Designing a minibinder against a bacterial DUF3221 domain-containing protein

The target is a bacterial DUF3221 domain-containing protein, with this sequence: MKKWTSFILILIIALNLAGCSNRNVNRNLQNKPDITGTVLEVQDNSILLEINKEGYPDGTRCKVSLNEKNRDNYAEVSVGDEVVVYYDGKIAESDPLQINTVYGITLKNSVD

The minibinder starts from this sequence: GPPFYLELAEDGYYFRYRDEDGNIIREKIEDIEEIKEYRKALLEVRKHPEYRDKFNKVKNEEDFKALVEEILA

The two are predicted to dock like this:
């Protein structure tokens, strides 16, 4: 049961990457660490997520910086969206958590 | 962001801060028991959000360790 849902998520991510013919960014993101979460707040230079990551309790909040140089790689997001954040693999263990170098943001439930 | 913090990376944990010249310094923490203690304190902070300001204002390792001891006391 749980392993089947993991296969479905991998397939959805692969289909999204294959559909982005205009942007080499999706191919470059395949080797980056990622984290999944639900958008709680949207600000000019950051978003706040409720994250799903092993080693953190459910409901853990993470502030994700929107780096100007990578803005073209960020999907537009709204409160309630589930997203995948591609980052440099470094998490600041503050409260909220912080991810400060973000290479890309995609909508998880988007098949386009 | 905070001037001093514990950083989780793919290869372990670091203290991350800026020196007097503004350079980013990352000092890897090798002691597993220190890491366990710091993570325990961070979980307690997340139950008690009033500690958020204190963590965001920590400026050096000594103040960080003192805050950890205060939280776990």
């Amino acid at each position: 049961m749980k392993k089947w849902t993991s296969f479905i998520l991998i397939l959805i991510i692969a289909l999204n990457l294959a559909g982005c013919s205009n942007r080499n960014v999706n191919r470059n993101l395949q080797n980056k660490p990622d984290i999944t979460g639900t958008v709680l707040e949207v600000q000019d230079n950051s978003i706040l997520l409720e994250i799903n990551k092993e080693g953190y309790p459910d409901g853990t909040r993470c502030k994700v910086s929107l780096n100007e140089k990578n803005r073209d790689n960020y999907a537009e997001v709204s409160v309630g969206d589930e997203v995948v954040v591609y980052y440099d693999g470094k998490i600041a263990e503050s409260d909220p958590l912080q991810i400060n170098t973000v290479y890309g943001i995609t909508l998880k439930n988007s098949v386009d | 962001g905070p001037p001093f913090y514990l950083e989780l990376a793919e290869d372990g944990y670091y203290f991350r801060y800026r020196d007097e010249d503004g350079n980013i310094i990352r000092e890897k923490i090798e002691d597993i028991e220190e890491i366990k203690e710091y993570r325990k304190a961070l979980l307690e902070v997340r139950k008690h959000p009033e500690y958020r300001d204190k963590f965001n204002k920590v400026k050096n390792e000594e103040d960080f360790k003192a805050l950890v001891e205060e939280i776990l006391a």

Every structure and binding effect described here is a computed prediction, and none has been measured.

Consider first E to D at position 7 of the binder. Relative to the starting sequence, our working design for now, predicted affinity is sharply lowered. E7, in the binder's first strand, rests against target K90, and with D7 there is no reliable bound pose. The charge is unchanged, so the cause may be aspartate's shorter reach or its poor fit to strands.

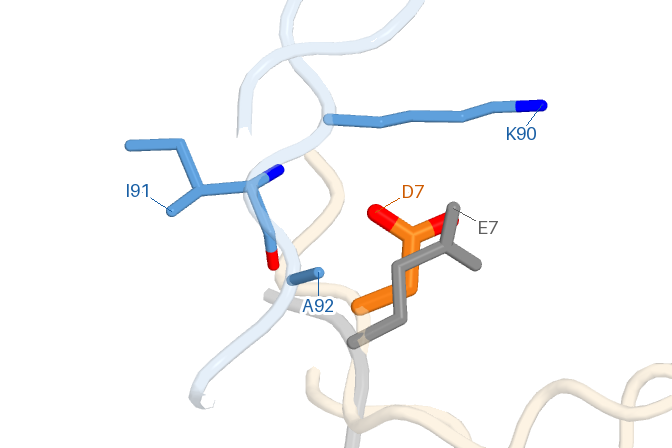
E to D at position 7, overlaid on the earlier pose near target K90, I91 and A92, with the old side chain gray, the new one orange and target residues blue. In every panel, a dashed line is a polar contact in that particular model; a bond that most other predictions lack is treated as absent in the text.

In terms of binding the target, E to W at position 7 presumably leaves the binder on par with the working design. The large ring lies against target K90 and A92. Elsewhere, binder Y13 gains a hydrogen bond to target E93, while binder R46 loses its salt bridge to that residue. Gains and losses may cancel, and we keep E7.

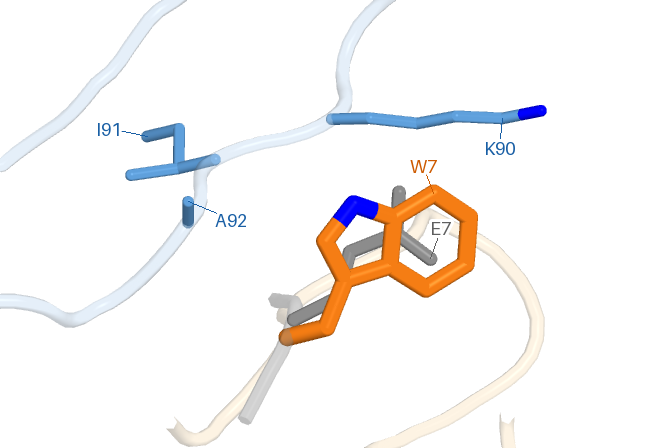
E to W at position 7, beside target K90, I91 and A92.

Next is Y to L at position 5, and the predicted effect on affinity is detrimental. Y5, also in the first strand, sits against target A92, whereas the leucine variant cannot be placed with confidence. A flat ring may cover that small alanine better than a branched side chain does.

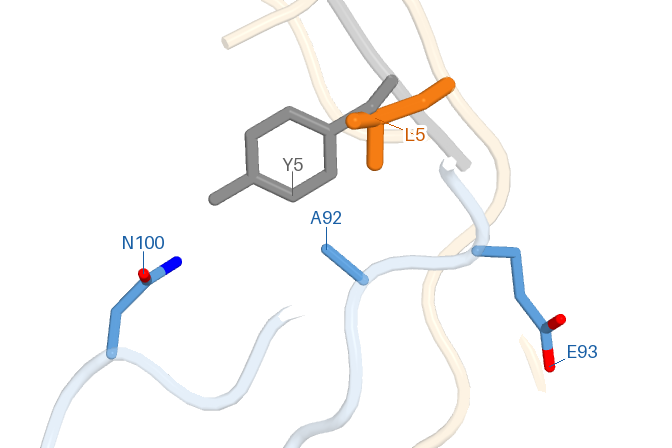
Y to L at position 5, near target A92, E93 and N100.

Carrying L to S at position 42, the binder is expected to bind like the working design. In the first helix, L42 leans on target E93, and serine offers that residue a hydrogen bond instead. One modest contact seems to stand in for another, and we stay with leucine.

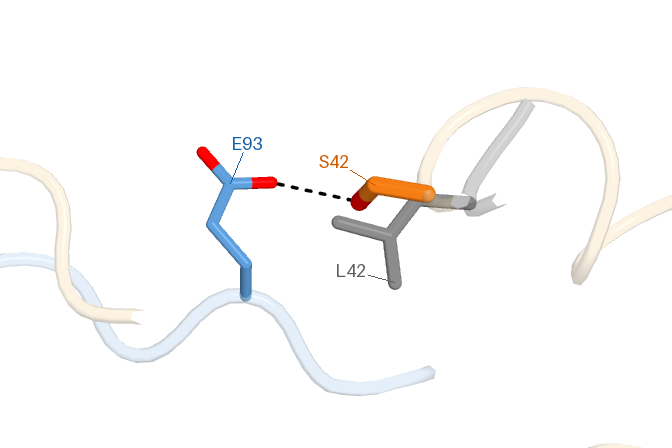
L to S at position 42, with target E93.

For R to Y at position 39, the computed effect on binding is strongly unfavorable. From the same helix, R39 donates a hydrogen bond to the backbone of target G55. With tyrosine, no dependable pose emerges. A stiff, neutral ring probably cannot replace a flexible, positive donor so near the acidic target E93.

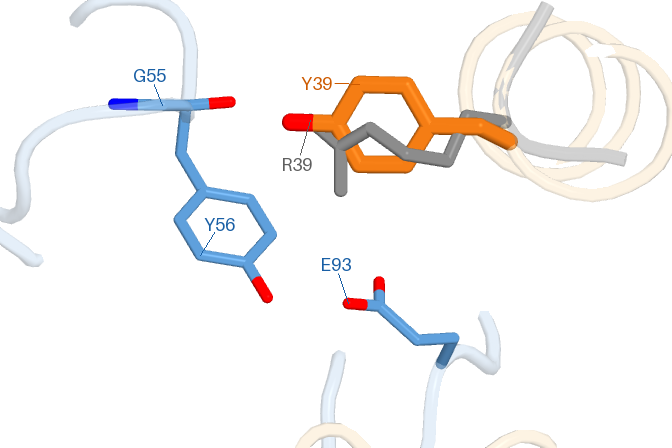
R to Y at position 39, overlaid on the earlier pose near target G55, Y56 and E93.

Now consider L to I at position 42. Predicted affinity is neither raised nor lowered. Isoleucine only grazes target E93, where leucine sits against it. Together with the serine result, this suggests that little depends on this contact, and L42 stays.

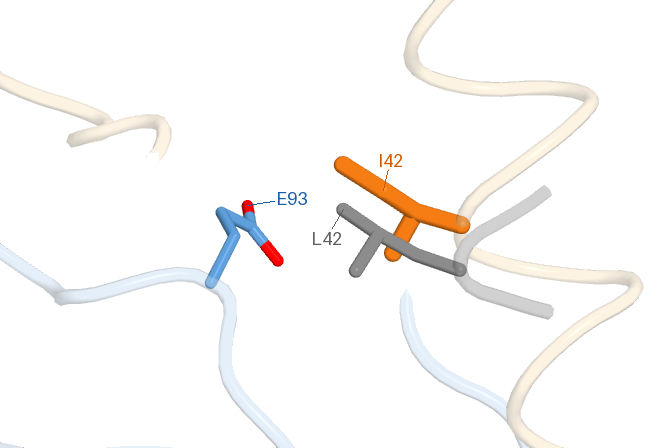
L to I at position 42, with target E93.

As for E to K at position 7, it presumably makes the binder far inferior to the working design. Glutamate's contact with target K90 gives way to a complex with no trustworthy pose. Since neutral tryptophan is tolerated, a negative charge seems optional, but a positive one may be repelled by K90.

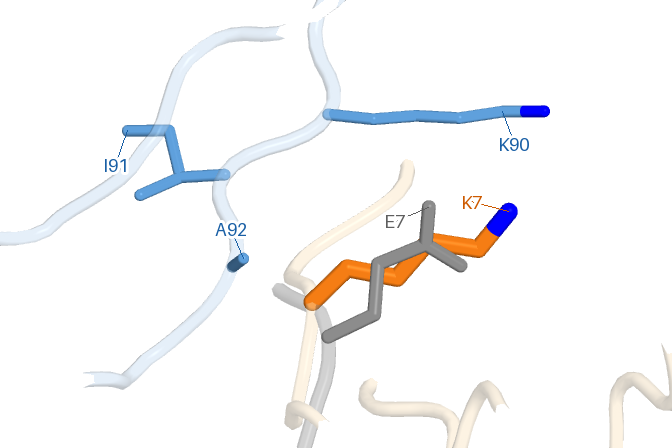
E to K at position 7, overlaid on the earlier pose near target K90, I91 and A92.

What does L to I at position 8 do to affinity? The predicted effect is severely detrimental. L8 forms a backbone-to-backbone hydrogen bond with target I91, and its side chain meets target E93. The isoleucine variant has no convincing pose. Moving the branch next to the backbone may crowd a spot where the two chains must come close.

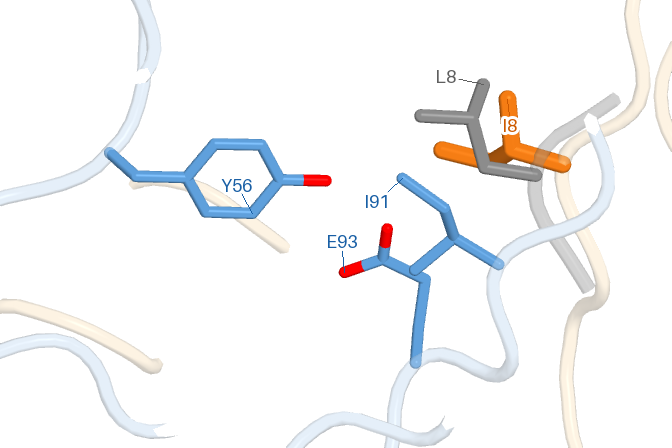
L to I at position 8, among target Y56, I91 and E93.

With Y to G at position 13, the binder is modelled to bind much like the working design. Y13, in the second strand, lies against target E93. Glycine makes no lasting contact, and binder R46 also loses its hydrogen bond to the backbone of target S94. The contacts don't explain why this costs so little. We retain the tyrosine.

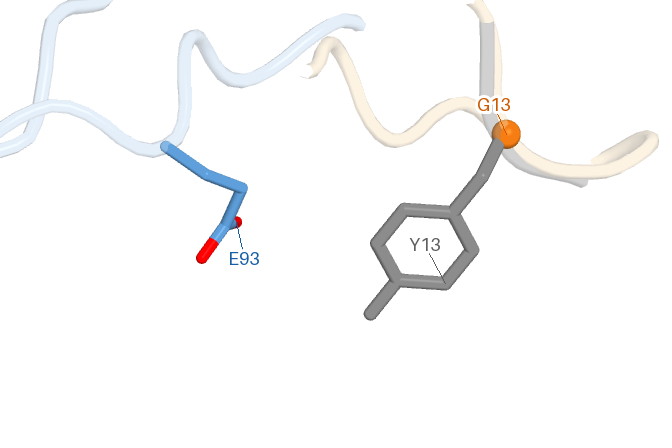
Y to G at position 13, with target E93.

For Y to H at position 5, the expected effect on binding is essentially nil. Histidine covers target A92 as tyrosine does, and the binder's G1 and P2 pick up contacts with target Q98 and S94. Set beside leucine, this supports the idea that a flat ring is what matters here. The working design is unchanged.

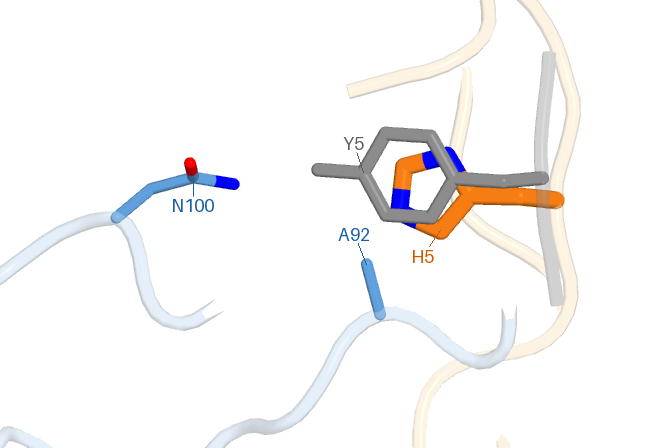
Y to H at position 5, near target A92 and N100.

Consider R to S at position 52. Relative to the working design, predicted affinity is greatly raised. R52, in the second helix, forms a salt bridge with target D95. Serine stays against D95 and hydrogen bonds to both its side chain and its backbone, while binder N56 gains a bond to that backbone too. The small residue probably lets the helix settle against this target loop, and close hydrogen bonds may be worth more than a flexible salt bridge. S52 joins the working design.

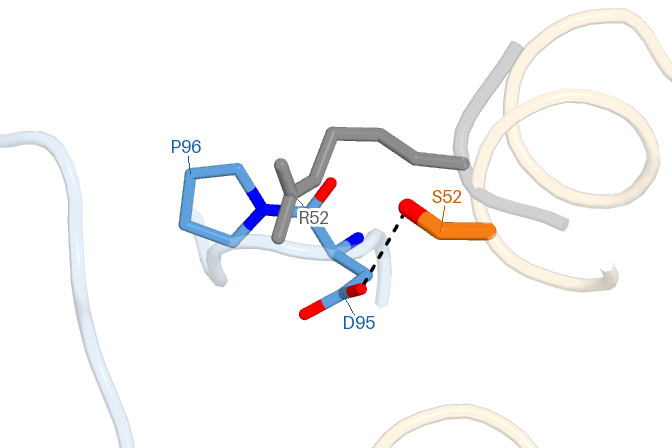
R to S at position 52, beside target D95 and P96.

On this new background, E to D at position 7 presumably makes the binder much weaker than the working design. Once again, E7 rests on target K90 and the aspartate variant finds no reliable pose. Better contacts at target D95 apparently cannot make up for trouble in the first strand.

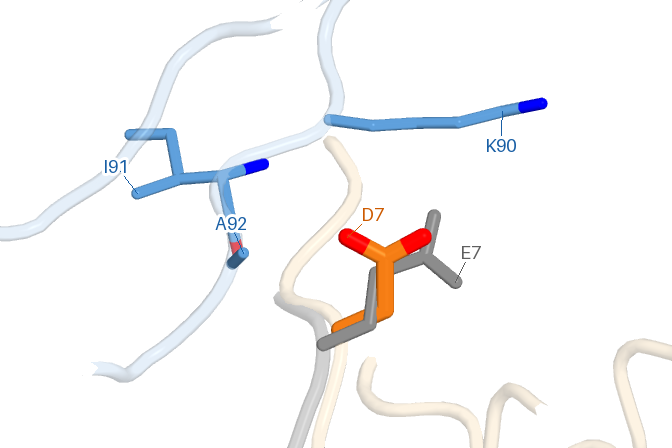
E to D at position 7 in the S52 design, near target K90, I91 and A92.

We turn to E to D at position 10, where the computed effect on affinity is detrimental. From the loop after the first strand, E10 reaches target P33. Aspartate gives up that contact and merely brushes target G89. With the charge preserved, the missing length is the likely cause.

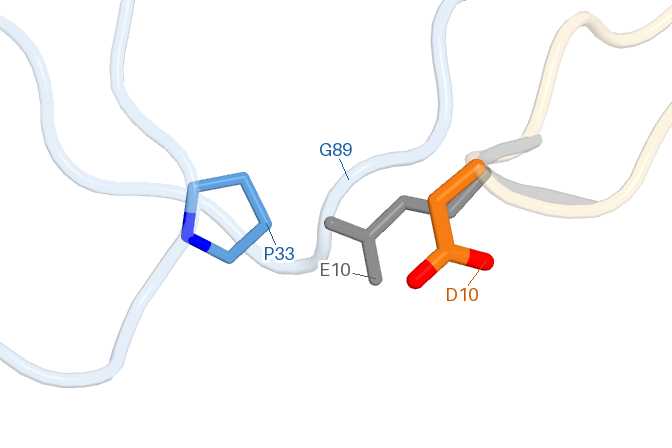
E to D at position 10, with target P33 and G89.

Carrying R to Y at position 46, the binder is predicted to bind far worse than the working design. R46, in the first helix, makes a salt bridge with target E93 and a hydrogen bond to the backbone of target S94. Tyrosine trades these for packing against target P57, T60 and D95. That seems a poor exchange, perhaps because this acidic loop prefers a positive neighbor.

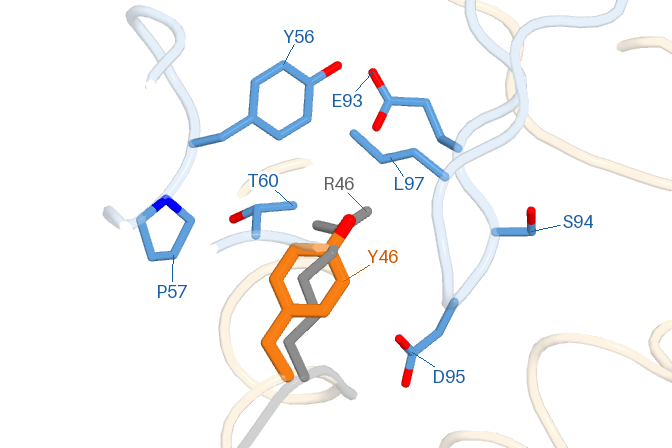
R to Y at position 46, among target P57, T60, E93, S94 and D95.

For A to L at position 9, the modelled effect on binding is strongly unfavorable. A9, in the first strand, hardly reaches target G89 and K90. Leucine presses against K90, and binder R26 now does too. The extra bulk may strain the pairing of the backbones, or push two positive charges together, though the contacts alone don't settle it.

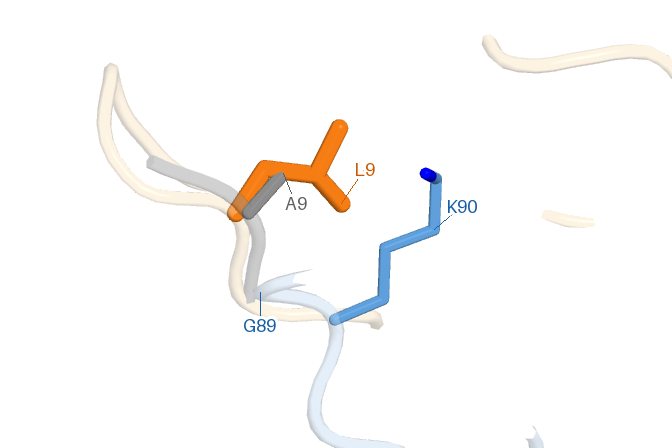
A to L at position 9, beside target G89 and K90.

Consider N to Y at the binder's position 56. Predicted affinity is lowered a great deal. Tyrosine, like asparagine, hydrogen bonds to the backbone of target D95, but binder S52 loses its own bond to that backbone. The larger side chain plausibly holds the second helix away from the loop.

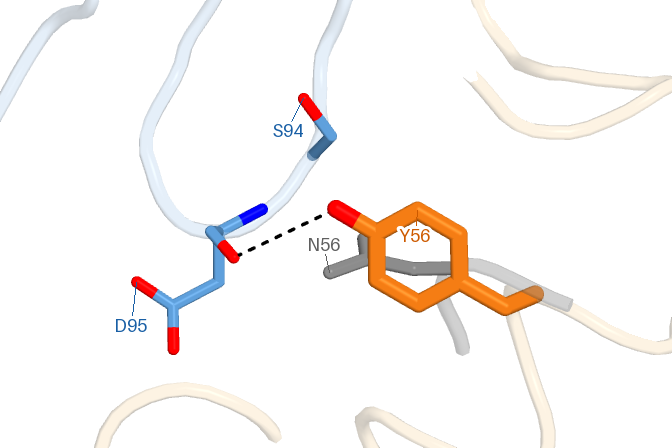
N to Y at binder position 56, near target S94 and D95.

In terms of binding, L to F at position 6 presumably makes the binder superior to the working design. The backbone hydrogen bond from this first-strand position to target E93 survives, although the side chain no longer rests on that residue. Around it, binder R39 gains a salt bridge to E93 and binder Y13 a hydrogen bond. Binder R46 gives up its own bridge to E93 and lies against target D95, and binder L8 and L42 lose contacts with target Y56 and E93, respectively. The benefit therefore looks indirect, with the ring perhaps rearranging the partners of E93. We carry F6 forward.

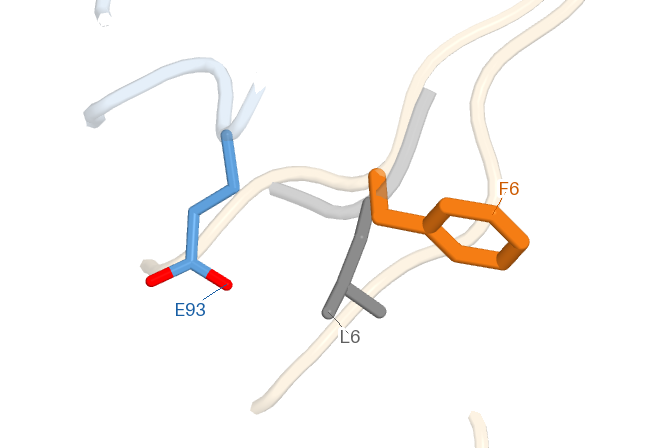
L to F at position 6, with target E93.

Take E to P at position 7. The expected effect on affinity is heavily detrimental. Where glutamate lies along target K90, proline leaves the binder without a credible pose. Proline lacks a backbone NH and distorts strands, which probably disturbs the bonds that binder positions 6 and 8 make to the target.

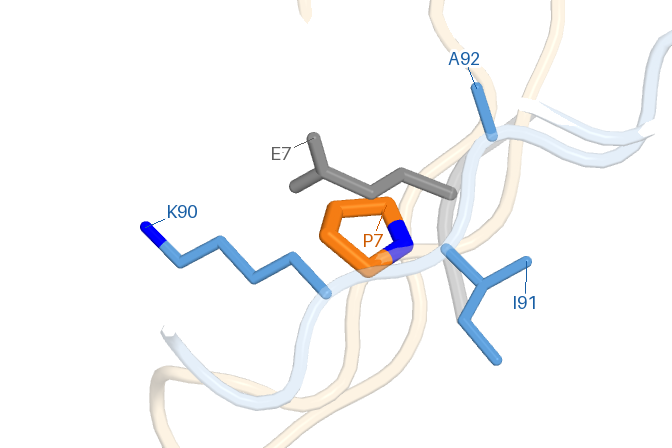
E to P at position 7, overlaid on the earlier pose near target K90, I91 and A92.

The best design overall thus carries two substitutions, R to S at position 52 and L to F at position 6. It is predicted to bind far better than the starting design, with a confidently modelled interface. Its sequence is: GPPFYFELAEDGYYFRYRDEDGNIIREKIEDIEEIKEYRKALLEVRKHPEYSDKFNKVKNEEDFKALVEEILA

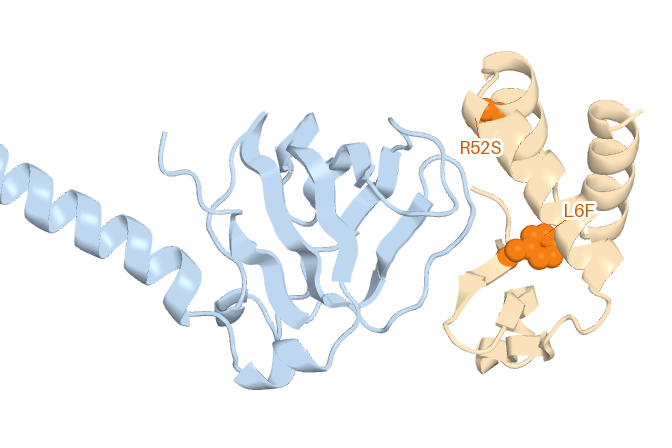
The final complex, with the target pale blue, the binder pale orange and the substituted side chains as orange spheres.

So what does this target want? The predictions favor a binder strand that runs along target residues 90 to 93, with backbone hydrogen bonds from binder position 6 to E93 and from position 8 to I91. Along that strand they favor a flat ring at 5, phenylalanine at 6, glutamate or tryptophan at 7, leucine at 8 and a small alanine at 9, followed by glutamate at 10. They argue against leucine at 5 or 9, isoleucine at 8, aspartate at 7 or 10, and lysine or proline at 7.

The binder's helices attend to the acidic target residues E93 and D95. Here the predictions favor arginine at 39, bridging to E93, and at 46, lying against D95 and L97, with binder L43 resting on target P57. Near D95 they favor compact polar side chains, serine at 52 and asparagine at 56. Tyrosine is best avoided at 39, 46 and 56, while positions 13 and 42 appear forgiving.